The target is the 10 kDa chaperonin: MKFYKIIPLLDRVIIKPILKKKKSLIITSETNTKSFKGQVLAVGKGKNNYKMTLKIGDIVLYGKYSGTKIRINNKKYLIMHESDVYAILK

The starting antibody Fv, its chains prefixed H: and L: and numbered sequentially (target residues go unprefixed), is: VH: QVQLVQSGAEVKKPGASVKVSCKASGYTFTDYNINWMRQAPGQGLEWMGWIFTENGAATYADKFQGRVTFTLDTSISTAYMELSRLRSDDTAVYYCARDPDPFGGGETFDIWGQGTLVTVSS VL: DVVMTQSPLSLPVTLGQPASISCRSSQSLENIFGDYDLHWYLQKPGQSPQLLIYEVSNRASGVPDRFSGSGSGTDFTLKISRVEAEDVGVYYCMQTGYIPPTFGQGTKLEIK

Here is the predicted structure of the unmutated complex.
């Protein structure tokens, strides 16, 4: 099967959702109900004077309803603006 | 033909380091991530981590954090795994594997290297 | 880490008969899309693992249709409708919804 490489434009990022462990000690208990965890898989080049902060490989928190679902080669991802991402997890 | 070819078997003493190579052919190396697994004799598979071949960013399993380093030489389509401070329980077959997902987010492994036996003994 | 538990660990089967392997996760594998990142591999004797099934039920390229996968939540099953001699080996389930990805302990299928 041919796989397409998708490059996000402007300040967009592609995120694979990652499940939160039930025993995980997340920074706040409210993040379990309002946010999801994910890994950044692709990063746009930015726009005008906006330089991207996120990097490929980053583990992040983002809003529960942020981003648009996209499907590439029968796999689902989210695409969203960097501003829709709340935080990088270390 | 798409394949991953690994370096040959190694025998090491406790405290030493080992560096296993994984050379890709038949596809564009930087389009797909490389994962590293190991399998102790008679045991199941254990994920060690992955490296994004586009930029060299790596994610390591917590168990190996601080002892393992993944690197790339994209000019020869080769990934490397270096494991330091070897112990006898690091004796295993080490595998590299390709994630065919164009973003690396699928985390399936369609092509595996042949494996590299690393034996750690006094 | 999410524990993947396979059953049985040893599976002797008569040629031509069906086989079934269970895989259970310690936490739900349902992602935000309603899908499951649960995969199956076969490691034939003396070989590297090979992908059989990805995302519960999708056969990898070149995998015969006698292999099928199903399941949801925490319970997943690999079925072989008619076991053939080349099916001998160790079967592993793997989840990739959580970091780190984790494998089941393996199910050794052999012909009796």
């Amino acid at each position: 099967m041919k796989f397409y490489k998708i490059i996000p434009l402007l300040d967009r990022v592609i995120i694979k959702p990652i499940l939160k462990k039930k025993k995980s000690l997340i920074i706040t208990s409210e993040t379990n109900t309002k946010s999801f965890k994910g890994q950044v898989l692709a990063v746009g080049k930015g726009k005008n004077n906006y330089k991207m902060t996120l990097k490929i490989g980053d583990i992040v928190l983002y809003g529960k309803y942020s981003g648009t679902k996209i499907r590439i080669n029968n796999k689902k991802y989210l695409i969203m603006h960097e501003s829709d991402v709340y935080a990088i997890l270390k | 033909q798409v394949q991953l070819v690994q370096s040959g078997a190694e025998v090491k003493k406790p405290g030493a380091s080992v560096k296993v190579s994984c050379k890709a052919s038949g596809y564009t190396f930087t389009d797909y991530n490389i994962n590293w697994m190991r399998q102790a004799p008679g045991q199941g598979l254990e994920w060690m981590g992955w490296i994004f071949t586009e930029n060299g960013a790596a994610t390591y399993a917590d168990k190996f954090q601080g002892r393992v380093t993944f690197t790339l030489d994209t000019s020869i389509s080769t990934a490397y795994m270096e494991l330091s401070r070897l112990r006898s329980d690091d004796t295993a077959v080490y595998y590299c594997a390709r994630d065919p997902d164009p973003f690396g987010g699928g985390e399936t492994f369609d092509i595996w290297g042949q494996g590299t036996l690393v034996t750690v003994s006094s | 880490d999410v524990v993947m538990t396979q059953s049985p660990l040893s599976l002797p089967v008569t040629l031509g008969q069906p086989a079934s392997i269970s895989c259970r996760s310690s936490q739900s594998l349902e992602n935000i899309f309603g899908d499951y990142d649960l995969h199956w591999y076969l490691q034939k004797p003396g070989q590297s693992p090979q992908l059989l099934i990805y995302e519960v039920s999708n056969r990898a390229s070149g995998v015969p249709d006698r292999f099928s996968g199903s399941g949801s939540g925490t319970d997943f099953t690999l079925k072989i409708s008619r076991v053939e001699a080349e099916d001998v080996g160790v079967y592993y389930c793997m989840q990739t919804g959580y970091i780190p990805p984790t494998f089941g302990q393996g199910t050794k299928l052999e012909i009796k």

Every structure here is predicted, and every verdict on binding is computed from those structures rather than measured.

Problem: How does H:Phe52Leu/H:Gly105Glu affect the starting design?

Solution: It probably underperforms by a wide margin, so the start remains the incumbent. In CDR-H2, H:Phe52 rests against Gln39, Leu41, Ile56 and Gly57, while the H:Gly105 backbone in CDR-H3 hydrogen-bonds to Lys16. The variant cannot be placed reliably, so lost packing and crowding are only possible explanations.

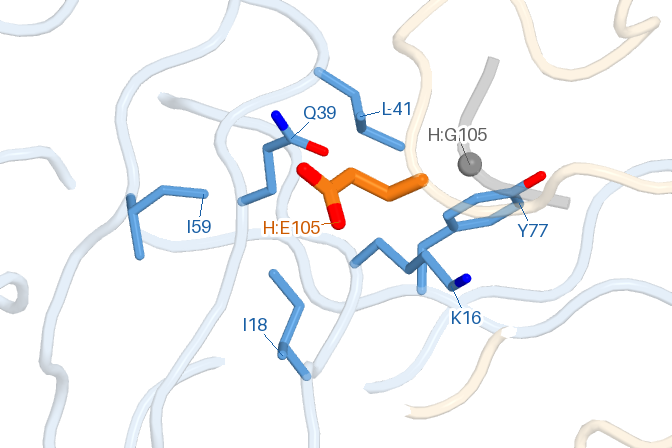
H:Gly105Glu is overlaid on the earlier pose, old side chain gray and new orange, with target residues including Lys16, Gln39 and Leu41 in blue. Throughout, dashed lines are the polar contacts of just the one model drawn; the description keeps to bonds found in a majority of the models.

Problem: Does L:Glu30Leu/L:Ile99Leu retain less affinity than the incumbent?

Solution: No, it is predicted to have more, and both edits carry forward. L:Leu30 in CDR-L1 only brushes Leu19, as before. L:Leu99 in CDR-L3 keeps the Ile18 packing and backbone hydrogen bond to Lys21. Elsewhere, H:Thr59 gains a hydrogen bond to Gln39, hinting at a subtle change in fit.

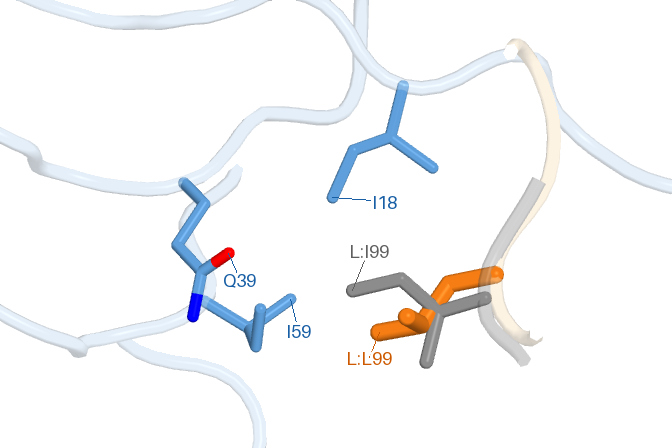
L:Ile99Leu appears with Ile18, Gln39 and Ile59.

Problem: With H:Phe103Leu/L:Tyr98Gln, would the binder hold on more firmly?

Solution: No, it is predicted to hold less firmly. In CDR-H3, H:Leu103 keeps Ile14, Leu41, Ile72 and Tyr77 but loses Ile6 and Ala42. In CDR-L3, glutamine merely grazes Leu19, Lys20 and Lys21, where tyrosine packed. The L:Asp1 salt bridge to Lys21 and L:Gln27 hydrogen bond to Lys22 also disappear. Either edit could be responsible.

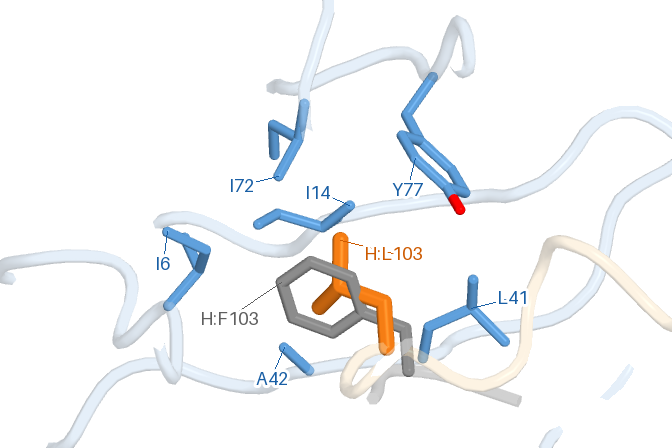
H:Phe103Leu appears with Ile6, Ile14, Leu41, Ala42, Ile72 and Tyr77.

Problem: How does H:Pro100Arg/H:Phe103Gly/H:Glu107Asp/L:Thr96Ser compare with the incumbent?

Solution: It probably outperforms it, and all four edits stay. Surprisingly, H:Gly103 gives up phenylalanine's hydrophobic packing. H:Arg100 still only grazes Phe3, H:Asp107 keeps the Lys16 salt bridge, and L:Ser96 keeps its backbone hydrogen bond to that lysine. These contacts do not explain the gain.

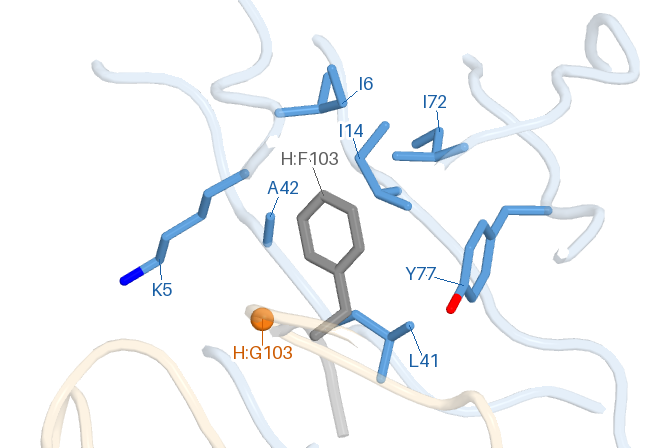
H:Phe103Gly appears with Lys5, Ile14, Leu41, Ile72 and Tyr77.

Problem: Does H:Asn55Phe/H:Gly106Tyr retain less affinity?

Solution: Yes, far less is predicted. In the incumbent, H:Asn55 of CDR-H2 lies against Ile56, and H:Gly106 of CDR-H3 skims Lys75. Aromatic rings may be too bulky here, though the variant yields no dependable structure to check.

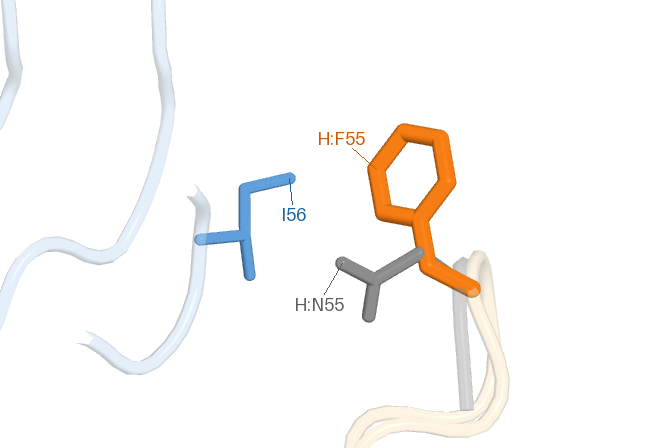
H:Asn55Phe is overlaid on the earlier pose beside Ile56.

Problem: Would H:Gly106Glu/L:Ile32Leu give a firmer hold?

Solution: No, the modelled hold is weaker. L:Leu32 in CDR-L1 keeps Pro17, Phe36 and Leu78 and adds a backbone hydrogen bond to Lys69. H:Glu106 forms a salt bridge with Lys16, but H:Asp107 loses its own, and Lys75 swaps L:Asp37 for H:Asp99. The extra acid may simply reshuffle charge pairs.

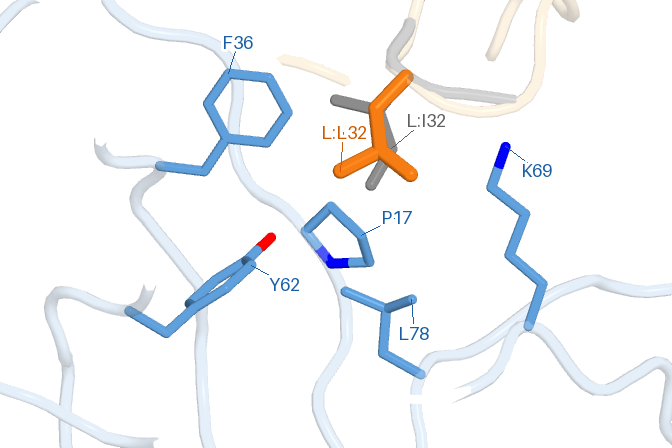
L:Ile32Leu appears with Pro17, Phe36, Lys69 and Leu78.

Problem: How does H:Asp107Gly/L:Tyr98His affect the binder?

Solution: It probably underperforms the incumbent. Glycine removes the Lys16 salt bridge, and histidine keeps Leu19 but releases Lys20 and Lys21. L:Gln27 also loses its Lys22 packing, and L:Leu99 its bond to Lys21. Either site could account for the decline.

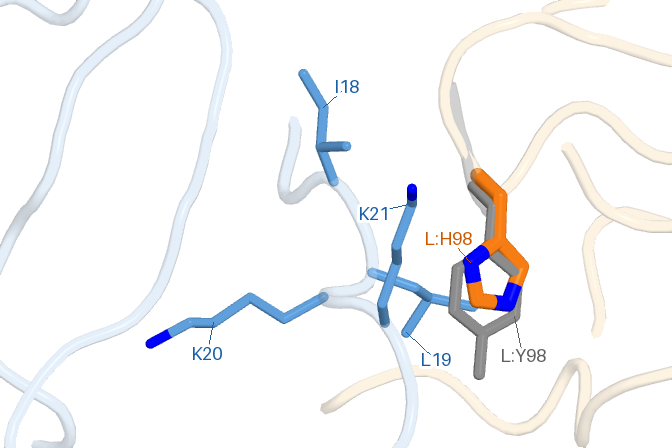
L:Tyr98His appears with Leu19, Lys20 and Lys21.

Problem: Does H:Asp31Ala/H:Glu54Asp/H:Asp101Pro/L:Tyr98Lys retain less affinity?

Solution: Yes, much less is expected. H:Asp31 in CDR-H1 and H:Glu54 in CDR-H2 both form salt bridges with Lys5, and the edits remove one acid and shorten the other. Proline replaces a loosely engaged CDR-H3 aspartate, while L:Lys98 could repel Lys20 and Lys21. With no trustworthy pose, the cause remains open.

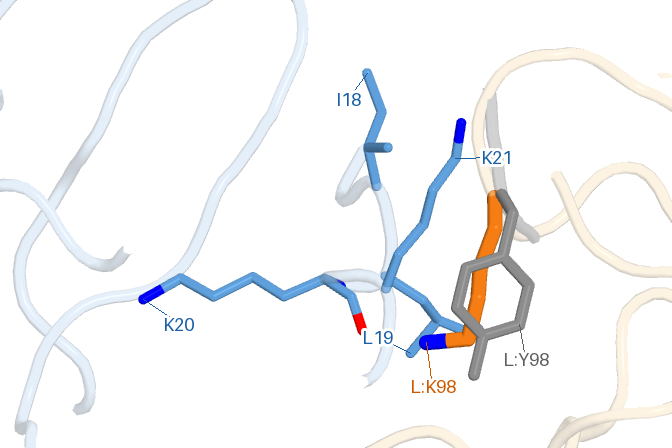
L:Tyr98Lys is overlaid on the earlier pose beside Leu19, Lys20 and Lys21.

Problem: With H:Gly103Val/L:Gly97Ile, would the binder grip more firmly?

Solution: No, its predicted grip is weaker. H:Val103 recovers packing against Ile72 and Tyr77. L:Ile97 in CDR-L3 keeps glycine's backbone hydrogen bond to Leu19 and adds packing there, while CDR-H3 gains hydrogen bonds to Asn73 and Tyr77. These added contacts leave the loss unexplained.

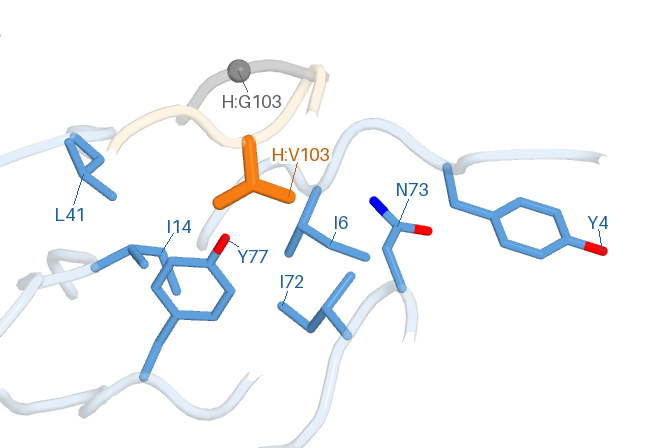
H:Gly103Val appears with Leu41, Ile72 and Tyr77.

Problem: How does H:Arg100Phe/H:Asp101Tyr compare with the incumbent?

Solution: It probably matches it, and the incumbent stays. Glancing CDR-H3 contacts become closer ones, with H:Phe100 against Phe3 and H:Tyr101 against Phe3, Asn73 and Lys75. Together, however, the rings bring no clear benefit.

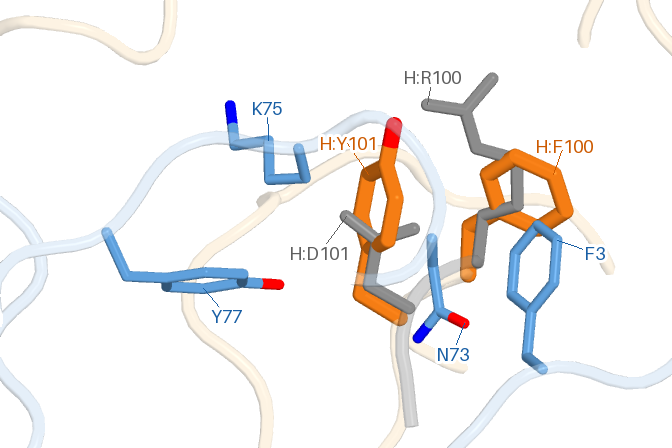
H:Arg100Phe/H:Asp101Tyr appears with Phe3, Asn73, Lys75 and Tyr77.

Problem: Does L:Gln27Ser/L:Phe33Glu retain less affinity?

Solution: Yes, predicted affinity falls sharply. In CDR-L1, L:Gln27 hydrogen-bonds to the Lys22 backbone, and L:Phe33 nestles among Pro17, Lys69, Lys76, Tyr77 and Leu78. Glutamate probably cannot replace that ring's packing despite the nearby lysines, and serine may fall short of Lys22. The variant's placement is too uncertain to tell.

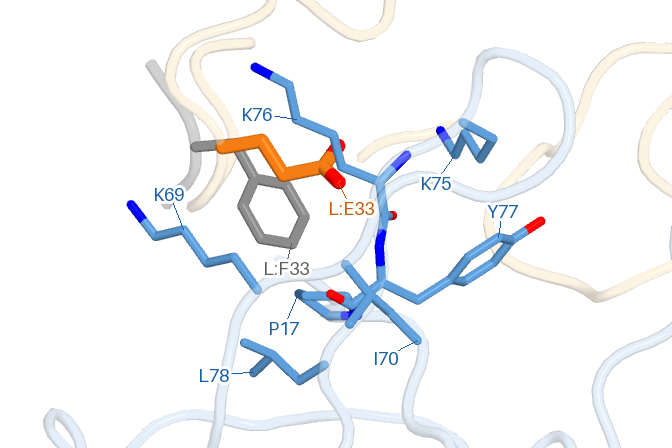
L:Phe33Glu is overlaid on the earlier pose among Pro17, Lys69, Lys76, Tyr77 and Leu78.

Problem: Would H:Thr59Ser/L:Gly97Trp hold the target more firmly?

Solution: No, far less firmly in the prediction. H:Thr59 in CDR-H2 hydrogen-bonds to Gln39, and L:Gly97 pairs backbone to backbone with Leu19. Tryptophan might obstruct that close approach, but no convincing complex emerges to show it.

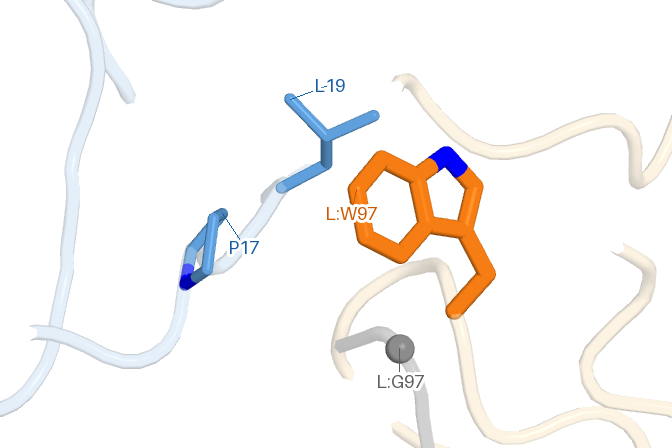
L:Gly97Trp appears with Pro17 and Leu19.

Problem: How does H:Asp101Tyr/L:Pro101Arg affect the binder?

Solution: It probably outperforms the incumbent, and both edits carry forward. H:Tyr101 trades aspartate's faint contacts for packing against Phe3 and Asn73, and H:Arg100 settles onto Phe3. In CDR-L3, where proline made no lasting contact, L:Arg101 puts a positive charge near Lys16. That looks unfavorable, but a new salt bridge from L:Asp37 to Lys16 may compensate. Neither edit can be credited alone.

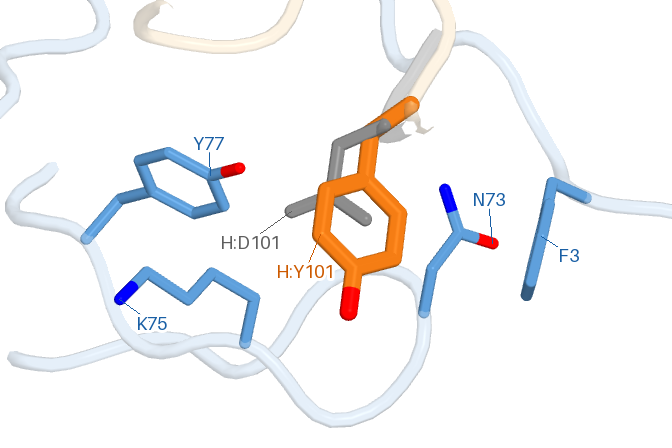
H:Asp101Tyr appears with Phe3, Asn73, Lys75 and Tyr77.

Problem: Does L:Ser28Asn/L:Tyr98Leu retain less affinity?

Solution: No, computed affinity is about the same, and the incumbent stays. L:Asn28 in CDR-L1 brushes Leu19, as serine did. L:Leu98 keeps Leu19 and Lys21 but loses Lys20, whose backbone gains a hydrogen bond from L:Gln27. Leucine may supply enough nonpolar surface to stand in for tyrosine.

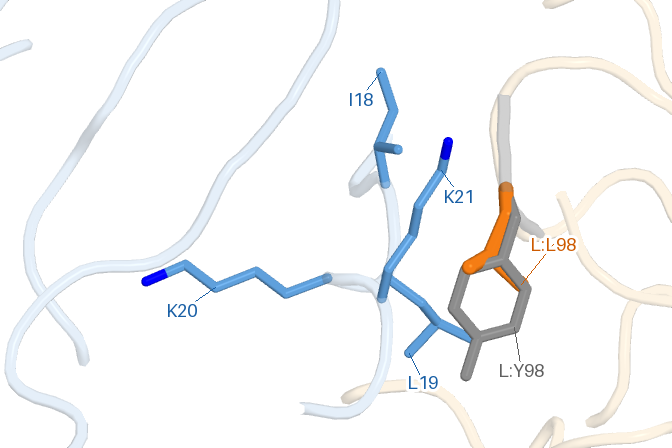
L:Tyr98Leu appears with Leu19, Lys20 and Lys21.

Problem: With L:Asn31Asp/L:Leu99Gly, would the hold be firmer?

Solution: No, it is predicted to be far weaker. L:Asp31 in CDR-L1 still just skims Leu19, but L:Gly99 loses the Ile18 packing and Lys21 hydrogen bond. L:Asp1, L:Ile32 and L:Ser96 also lose contacts with Lys21, Leu78 and Lys16 respectively, suggesting a wider loosening of the light chain.

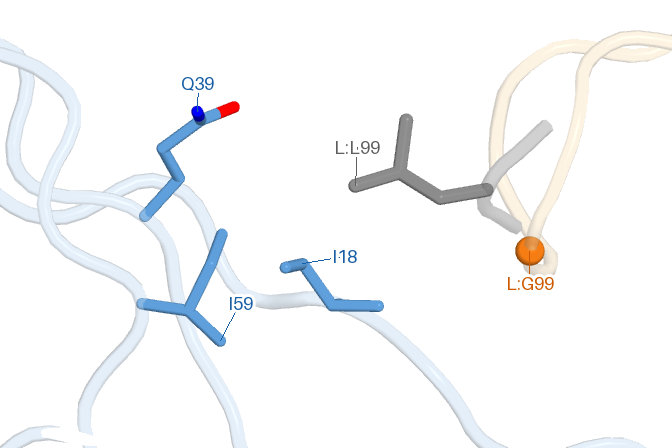
L:Leu99Gly appears with Ile18, Gln39 and Ile59.

Problem: How does H:Tyr101His/L:Leu29Phe/L:Phe33Arg/L:Ser96Gly compare with the incumbent?

Solution: It probably underperforms it greatly. The edits shrink the ring against Phe3 and Asn73, enlarge a residue grazing Leu19, put arginine by Lys69 and Lys76, and may loosen a backbone bonded to Lys16. Lost packing and repulsion at L:Arg33 are plausible, but the binding mode is unresolved.

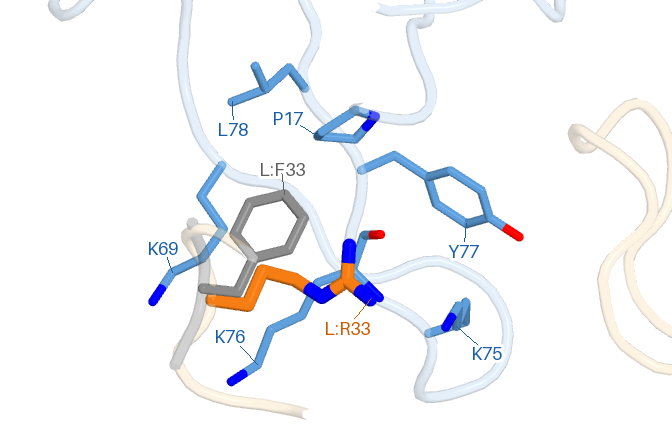
L:Phe33Arg is overlaid on the earlier pose among Pro17, Lys69, Lys76, Tyr77 and Leu78.

Problem: Does H:Asn55Val/H:Gly105Ser/L:Gln27Asp/L:Gly97Trp retain less affinity?

Solution: Yes, far less is expected. H:Asn55 and L:Gln27 hydrogen-bond to the backbones of Ile56 and Lys22, and their replacements lack side-chain donors. Serine adds bulk near Lys16, Leu41 and Tyr77, and tryptophan may again crowd Leu19. Without a reliable pose, these remain inferences.

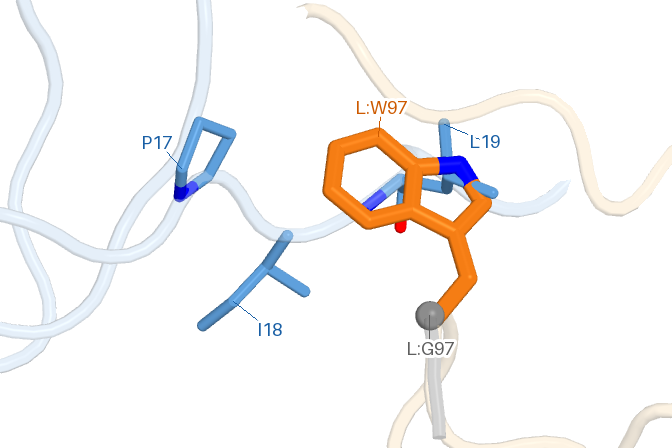
L:Gly97Trp is overlaid on the earlier pose beside Pro17, Ile18 and Leu19.

The best design comes from the thirteenth trial and is predicted to bind far better than the start. It carries H:Pro100Arg/H:Asp101Tyr/H:Phe103Gly/H:Glu107Asp and L:Glu30Leu/L:Thr96Ser/L:Ile99Leu/L:Pro101Arg.

Its sequence is: VH: QVQLVQSGAEVKKPGASVKVSCKASGYTFTDYNINWMRQAPGQGLEWMGWIFTENGAATYADKFQGRVTFTLDTSISTAYMELSRLRSDDTAVYYCARDRYPGGGGDTFDIWGQGTLVTVSS VL: DVVMTQSPLSLPVTLGQPASISCRSSQSLLNIFGDYDLHWYLQKPGQSPQLLIYEVSNRASGVPDRFSGSGSGTDFTLKISRVEAEDVGVYYCMQSGYLPRTFGQGTKLEIK

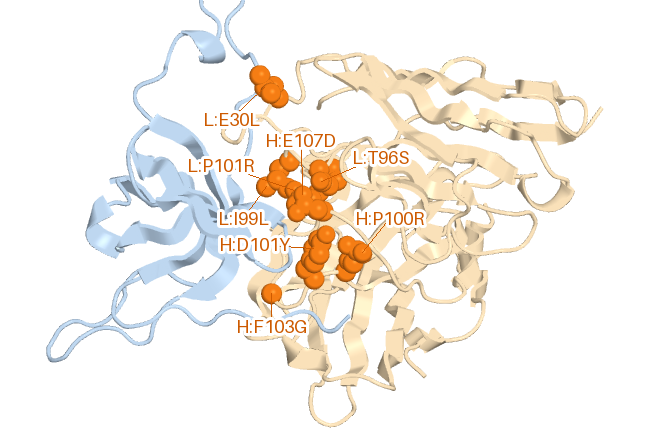
The final complex shows the target in pale blue, the binder in pale orange and the changed side chains as orange spheres.

The predictions favor a binder that meets this target's lysines with well-placed acids: H:Asp31 and H:Glu54 at Lys5, H:Asp107 and L:Asp37 at Lys16 and Lys75, L:Glu55 at Lys75, L:Asp35 at Lys76, and L:Asp1 at Lys21.

They also favor nonpolar packing, with L:Ile32 and L:Phe33 around Pro17 and Leu78, tyrosine or leucine at L:98 along Leu19, and L:Leu99 on Ile18. The heavy chain sets H:Phe52 against Leu41 and Ile56, and H:Tyr101 against Phe3, while the amides of H:Asn55 and L:Gln27 bond to the target's backbone.

Though no edit is tested alone, the predictions argue against charge at L:33, bulk at L:97, glutamine, histidine or lysine at L:98, glycine at L:99 or H:107, and replacing H:Gly105 or H:Gly106. More packing is not always favored, since the best design manages with only glycine at H:103.